Mutational analysis of a minibinder against the phosphohistidine phosphatase SixA

The target was the phosphohistidine phosphatase SixA from Nitrososphaerota, or possibly one domain of it.

Target sequence: MDLYLLRHGDSGKRMAVAAGVNTGDAPLTIVGREEIAIIARSVKALNLRISAIVTSPLKRAVQTAKIIAKVLAIENRISIWNDLVPEGNRSKLYNRLNQYTRDSSVLMIGHEPYLSNMMYDMIFQKNRVNQLGRISLKKAGLAKIRVISLTPNISGELRWLLTPKILKLLEKGSSKSKSSAAKNKKKEQV

Starting sequence of the 66-residue minibinder: SDEAKFAKYTRNARRALKKWSRAELIELVNKYGGDSVDADSMTNDELRVLSLKYFQAEFINNLAHQ

Predicted structure:
């Protein structure tokens, strides 16, 4: 099973608070929506075969999930898991992953430090780091983990961790490569 | 009314932006303007005017996605 961890896009919480507005559950900003659309095109260009999207119920995460799902044409594959909220229970989340198969590829949309703590659970099975050192996942950042085992404890391999800056560069490069690939496919049809 | 909420939001945002540091103003302007702005060449008053427009745009965006 492949697990993709995506931190939700930019949200308007800081600007709302500054302006005296407390919605409690701030939506994505205009910039955040645009950035997630670019990230979604990079995910598509990387040919990641996402079979399911699982998201935190918070508005910024659900909106991130909907943008990704639309670009990937899998809108019917979104599930909301309450355990993905910032205060959620990671053990219950891992137990729920048992419903997926070895061939499943699941995109999870959540929050920090929850997602980094998932990566620690999968990579460092016996203890949390008691020294300085951490995995840092930016908003709209994406990590790929290959799950090795779900039982007795979750374990996995961190395959890569990409920032939104790198994902945007991949989107630009894929646009050029996709145009070239389309020309080559037309020639090969002869 | 949405007009009254927008006016209150705008007054509060303007008041808050007077208290923001130059570094905070530059960060916001770069985030929304990207390569199309040169925030480092702008005065603090110019940064505040532009930042207020971004605040107002986000209010309108939030209304569209209520």
């Amino acid at each position: 099973m492949d697990l993709y961890l995506l931190r939700h896009g930019d949200s308007g919480k800081r600007m709302a608070v500054a302006a005296g507005v407390n919605t409690g559950d701030a939506p994505l900003t205009i910039v955040g929506r645009e950035e997630i659309a670019i990230i979604a095109r990079s995910v598509k260009a990387l040919n990641l075969r996402i079979s399911a999207i699982v998201t935190s119920p918070l508005k910024r995460a659900v909106q991130t999930a909907k943008i990704i799902a639309k670009v990937l044409a899998i809108e019917n594959r979104i599930s909301i898991w309450n355990d993905l909220v910032p205060e959620g229970n990671r053990s219950k989340l891992y137990n729920r992953l048992n419903q997926y198969t070895r061939d499943s590829s699941v995109l999870m949309i959540g929050h920090e430090p929850y997602l980094s703590n998932m990566m620690y659970d999968m990579i460092f099975q016996k203890n949390r780091v008691n020294q300085l050192g951490r995995i840092s996942l930016k908003k709209a950042g994406l990590a790929k983990i290959r799950v090795i085992s779900l039982t007795p404890n979750i374990s996995g391999e961190l395959r890569w961790l990409l920032t939104p800056k790198i994902l945007k560069l991949l989107e630009k490069g894929s646009s050029k490569s996709k145009s070239s690939a389309a020309k080559n496919k037309k020639k090969e049809q002869v | 009314s949405d007009e009254a909420k927008f006016a209150k939001y705008t007054r509060n945002a303007r008041r808050a932006l007077k208290k923001w540091s130059r570094a905070e103003l530059i960060e916001l302007v770069n985030k929304y303007g990207g390569d199309s702005v040169d925030a480092d060449s702008m005065t603090n008053d110019e940064l505040r005017v532009l930042s207020l427009k971004y605040f107002q745009a986000e209010f309108i965006n939030n209304l569209a996605h209520q």

The site combined helices and loops of the target. It offered a nonpolar surface formed by Met15, Ala18, Ala19, Val21, Ile30 and Val31, together with the charged residues Asp10, Arg14 and Arg33. All three binder helices contacted it. Every structure described here was computed, and every reported effect rests on a model's assessment of the interface, not on measurement. Each design was built on and compared with the best one so far, termed the baseline.

1. The first design combined W20F+A57I+H65W. In the starting binder, the loop residue Trp20 lay against target Arg14, while in helix 3 Ala57 grazed target Ile30 and His65 rested on target Arg33. The predicted outcome was a large loss of affinity. No reliable binding pose emerged, and the damage could not be assigned to any one mutation.

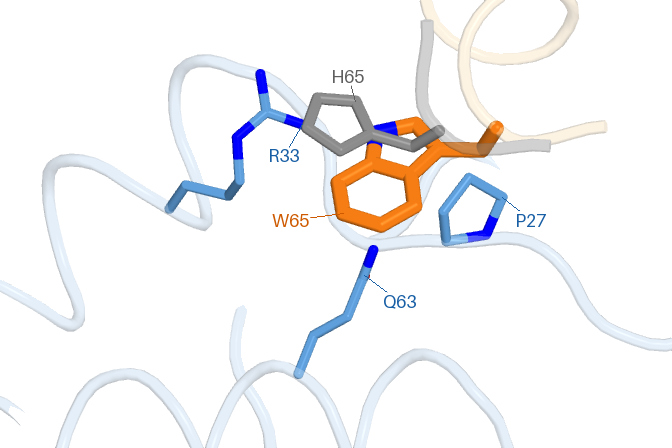
H65W with target Pro27, Arg33 and Gln63, showing the old side chain in gray, the new one in orange and target residues in blue. Each close-up shows one of several predicted models, with close polar atoms joined by dashes; the description keeps to bonds found in a majority of the models.

2. A57E replaced the helix 3 alanine that lightly touched target Ile30. Computed against the baseline, the mutation was positive for binding, and it was carried forward. Glu57 made the same marginal contact, so the contacts did not explain the gain.

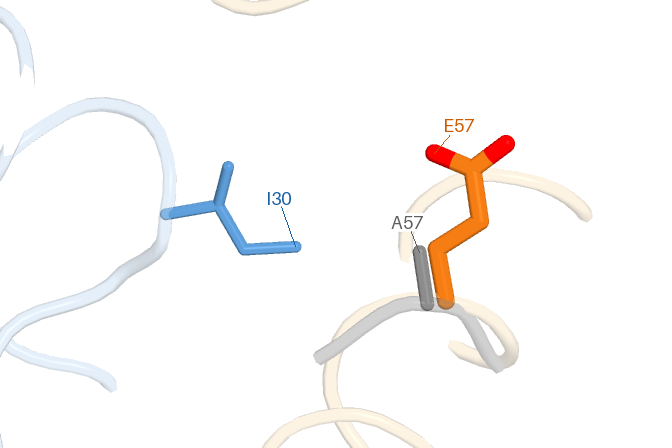
A57E beside target Ile30.

3. In D35P+S51A+E58W, neither the loop residue Asp35 nor Ser51 in helix 3 had a persistent target contact. Glu58, also in helix 3, had lain against target Met15, Thr29 and Ile30 and hydrogen-bonded to the Ile30 backbone. Checked in silico, the design looked like a downgrade. Trp58 bonded instead to the backbone of target Ser11 and met Met15, Ala16 and Val21, while several other contacts were gained or lost. Proline may have strained the binder's loop, but this design alone could not separate the three effects.

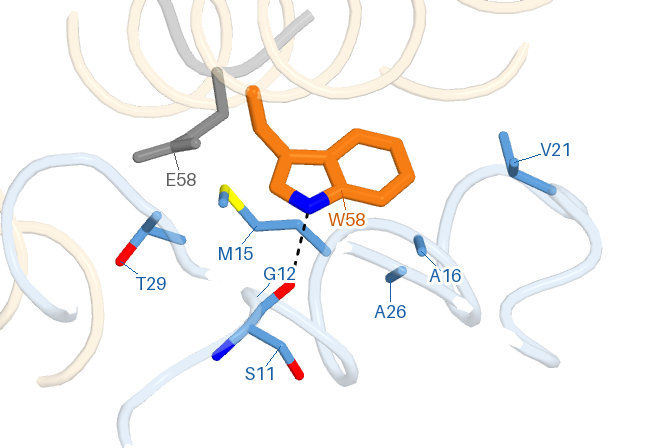
E58W among target Ser11, Met15, Ala16, Val21 and Thr29.

4. F55L altered a helix 3 residue that covered target Met15, Ala18 and Ala19. The mutation was predicted to be strongly affinity-reducing, and the binder could no longer be placed with confidence. Although also hydrophobic, leucine probably could not match the reach of an aromatic ring across a patch formed partly by small alanines.

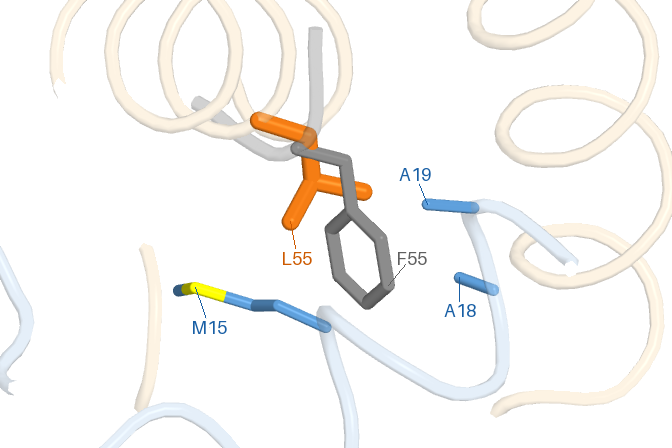
F55L with target Met15, Ala18 and Ala19.

5. K31T exchanged a helix 2 lysine that formed a salt bridge with target Asp10 and touched target Val31. The resulting binder was expected to bind less avidly than the baseline. Thr31 retained only the Val31 contact, and binder Asn62 newly reached target Pro27. The likely cost was the salt bridge, which a short, neutral side chain cannot supply.

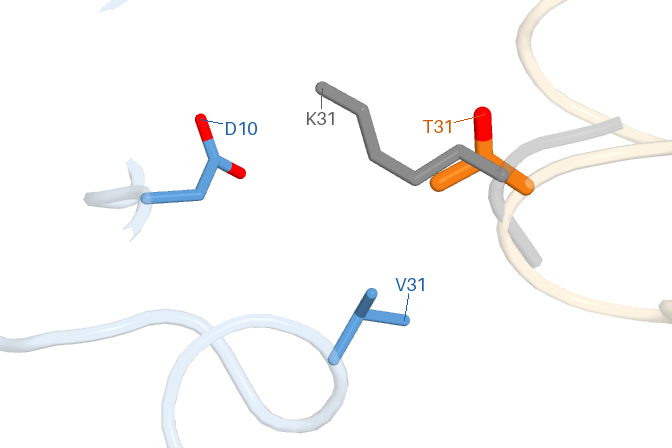
K31T near target Asp10 and Val31.

6. E24L replaced a helix 2 glutamate that was salt-bridged to target Arg14. A loss of affinity was predicted. Leu24 only brushed the arginine, suggesting that charge pairing mattered here even though binder Glu27 offered a second acidic partner.

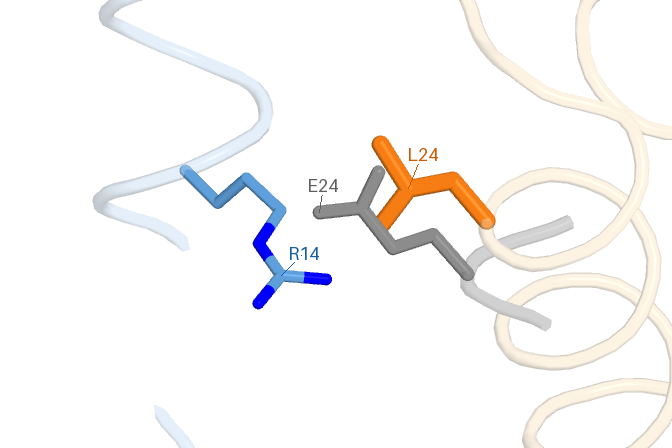
E24L beside target Arg14.

7. Y9L+A13W+K31R spanned two helices. In helix 1, Tyr9 had rested on target Ala19 and Val21, and Ala13 had grazed Ala19; in helix 2, Lys31 had engaged target Asp10 and Val31. In silico, the combination appeared to be a poorer binder. The pose shifted, with Leu9 scarcely reaching target Ala19, and Trp13 covering target Met15, Ala18 and Ala19 while bonding to the Met15 backbone. Arg31 paired with target Glu35 but approached the like charge of target Arg14, which lost its salt bridge to binder Glu24. The bulky tryptophan or the charge repulsion may have unsettled the interface, although neither was tested alone.

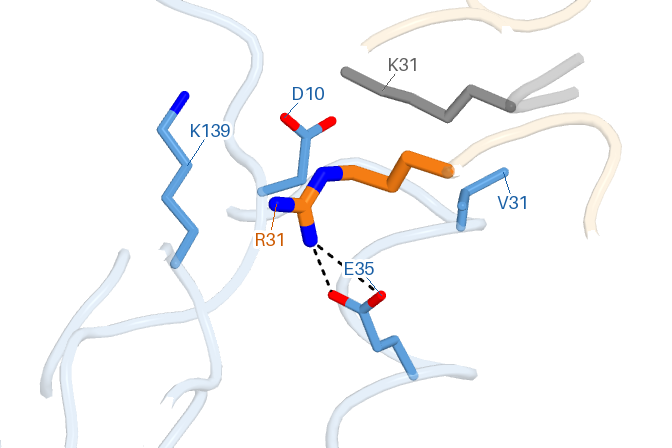
K31R with target Asp10, Val31, Glu35 and Lys139.

8. E58W was next made singly, replacing the glutamate that contacted target Met15, Thr29 and Ile30. The computed effect on binding was positive, and the baseline became A57E+E58W. Trp58 hydrogen-bonded to the backbone of target Ser11 and lay against Gly12, Met15, Ala16, Val21 and Thr23, while binder Tyr32 gained a hydrogen bond to target Asp10. The indole probably suited this surface by combining a broad nonpolar face with a hydrogen-bond donor. The setback in design 3 therefore pointed to D35P, S51A or both.

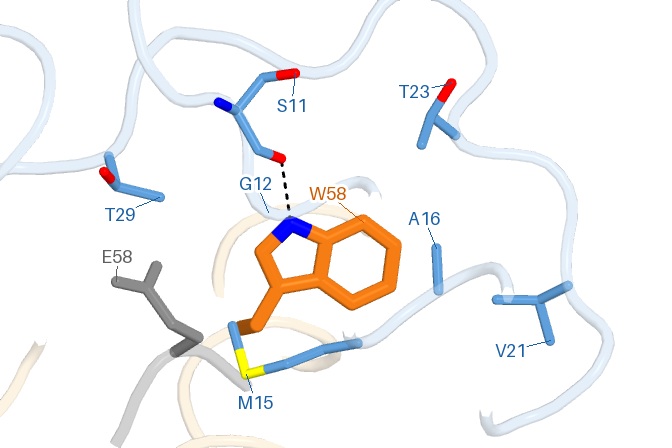
E58W with target Ser11, Gly12, Met15, Ala16, Val21 and Thr23.

9. L28F enlarged a helix 2 residue seated against target Met15. The prediction classed it as affinity-reducing. Phe28 still met Met15, but binder Glu27 lost its salt bridge to target Arg14, and binder Trp20 and Tyr32 parted from target Ala18 and Thr29, respectively. The ring apparently disturbed its neighbours without finding a new partner.

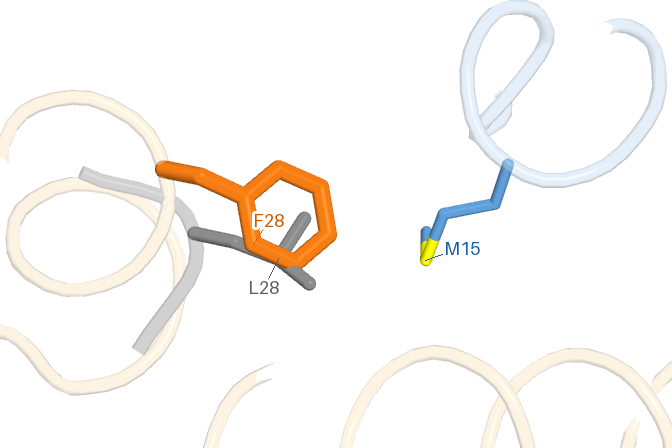
L28F against target Met15.

10. Y54A shortened a helix 3 tyrosine that made only glancing contact with target Met15. This binder was expected to bind far less avidly than the baseline, and no dependable pose was obtained. So light a contact did not explain the effect; the tyrosine may instead have supported the binder's fold or the adjacent interface side chains.

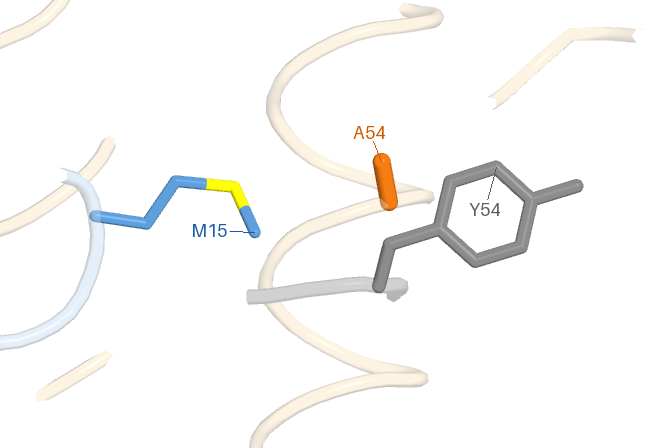
Y54A near target Met15.

11. A4E+Y9V+R14K changed three residues in helix 1. The binder's Ala4 and Arg14 had no lasting target contacts, whereas Tyr9 lay on target Ala19 and Val21. The predicted outcome was a gain of affinity, and all three mutations entered the baseline. Glu4 and Lys14 stayed clear of the target, and Val9 only skimmed the tyrosine's former partners. Elsewhere, binder Asn61 gained hydrogen bonds to target Arg33 and the Leu28 backbone, and binder Glu24 settled against target Arg14. These adjustments may have produced the gain, but no single mutation could be credited.

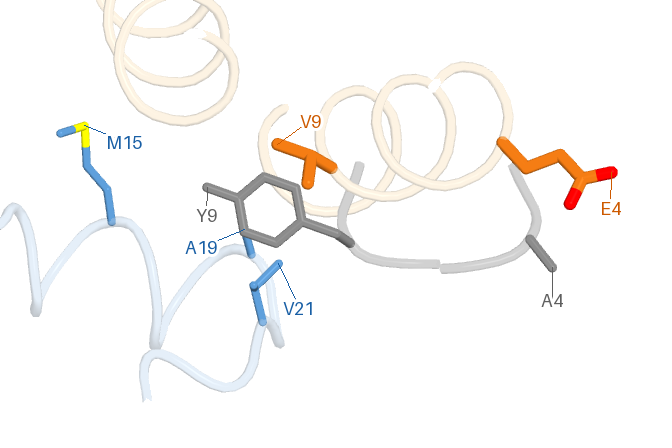
Y9V and A4E with target Met15, Ala19 and Val21.

12. V9Y+W58E+N62Y joined two reversions to a new mutation in helix 3. Val9 had skimmed target Ala19 and Val21, Trp58 had engaged target Ser11 and the surface around Met15, and Asn62 had touched target Pro27. Relative to the baseline, the computed result was negative for binding. Tyr9 and Glu58 recovered their original contacts, and Tyr62 met target Pro27 and Thr23, bonding to the latter's backbone, but binder Tyr32 lost its hydrogen bond to target Asp10. Given design 8, removal of Trp58 was a plausible cause, leaving the merit of Tyr62 unresolved.

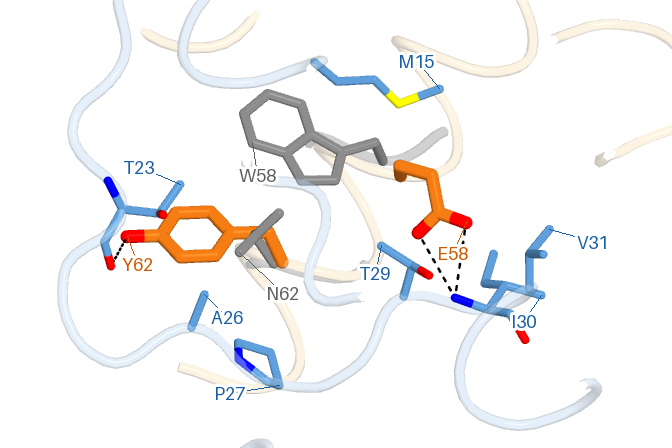
W58E and N62Y with target Met15, Thr23, Pro27, Thr29 and Ile30.

13. G34D replaced a loop glycine that had no consistent contact with the target. Examined in silico, it looked like a downgrade. Asp34 also made no stable contact, so the interface offered no explanation. The loop may have relied on a backbone conformation more accessible to glycine.

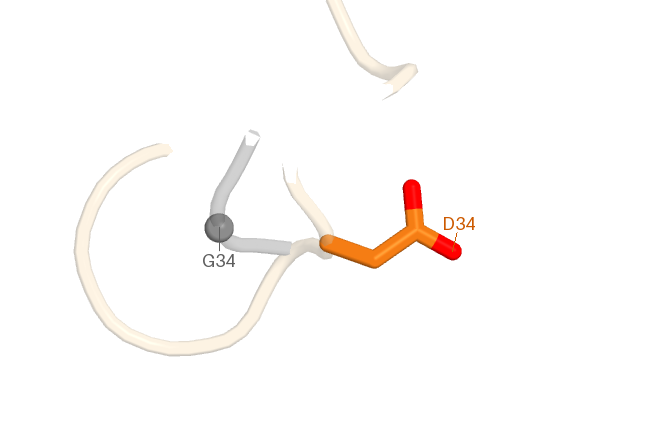
G34D, with the old binder laid onto the new pose and no target residue close enough to be drawn.

14. L28F was repeated on the current baseline, where Leu28 still rested on target Met15. Here it was predicted to be roughly affinity-neutral. Phe28 kept that contact, while target Arg14 lost its close packing with binder Glu24 and its salt bridge to binder Glu27. Together with design 9, this suggested that the cost of the larger ring depended on the surrounding sequence.

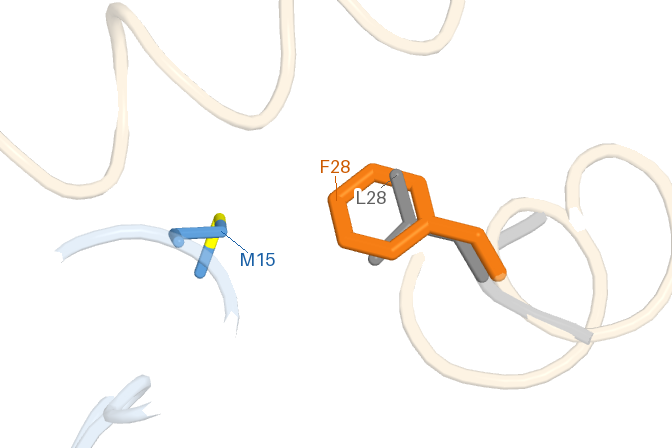
L28F beside target Met15.

15. Y54L substituted leucine for the helix 3 tyrosine that grazed target Met15. The binder was predicted to bind much less avidly than the baseline. Leu54 grazed Met15 in turn, and the only contact lost, the packing of binder Lys31 against target Asp10, hardly accounted for the decline. As with alanine, the result suggested a structural role for tyrosine that a smaller aliphatic residue could not fill.

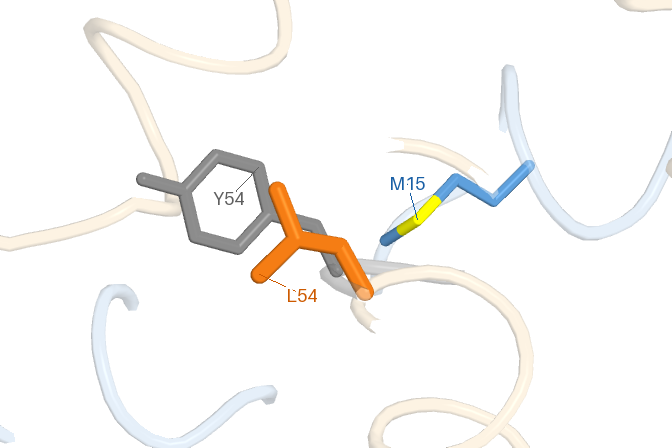
Y54L near target Met15.

The best design overall was design 11, which carried A4E+Y9V+R14K+A57E+E58W. Its interface was modelled with confidence, and it was predicted to bind far better than the starting binder.

Final sequence: SDEEKFAKVTRNAKRALKKWSRAELIELVNKYGGDSVDADSMTNDELRVLSLKYFQEWFINNLAHQ

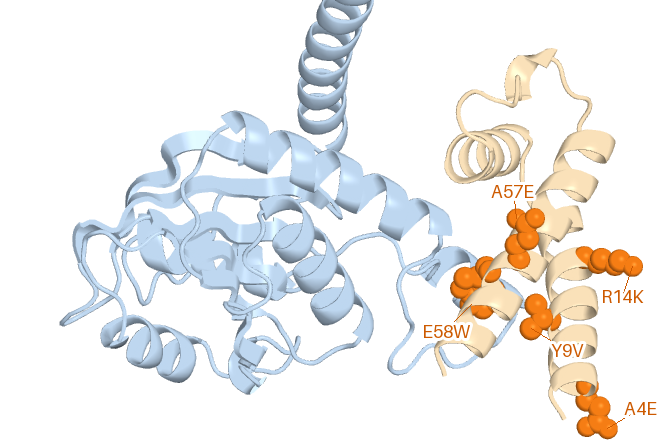
The final complex, with the target in pale blue, the binder in pale orange and side chains that differ from the start as orange spheres.

Taken together, the predictions favored a binder that surrounded target Met15 with hydrophobic side chains: Leu28, Tyr32, Phe55 and Trp58. Phenylalanine was strongly preferred to leucine at position 55, and tryptophan at position 58 supplied both nonpolar contact and a hydrogen bond to the target backbone. Tyrosine was also strongly preferred at position 54 despite its slight contact. Around this core, the predictions favored complementary charges, with binder Glu24 facing target Arg14 and binder Lys31 facing target Asp10. Binder Asn12 and Asn61 contributed hydrogen bonds but were never varied, and glutamate was preferred to alanine at position 57 for no evident reason. The changes to avoid, on this computed evidence, were shrinking the aromatic residues at positions 54 and 55, neutralizing positions 24 and 31, and placing aspartate at Gly34 in the binder's loop; phenylalanine at position 28 was at best neutral.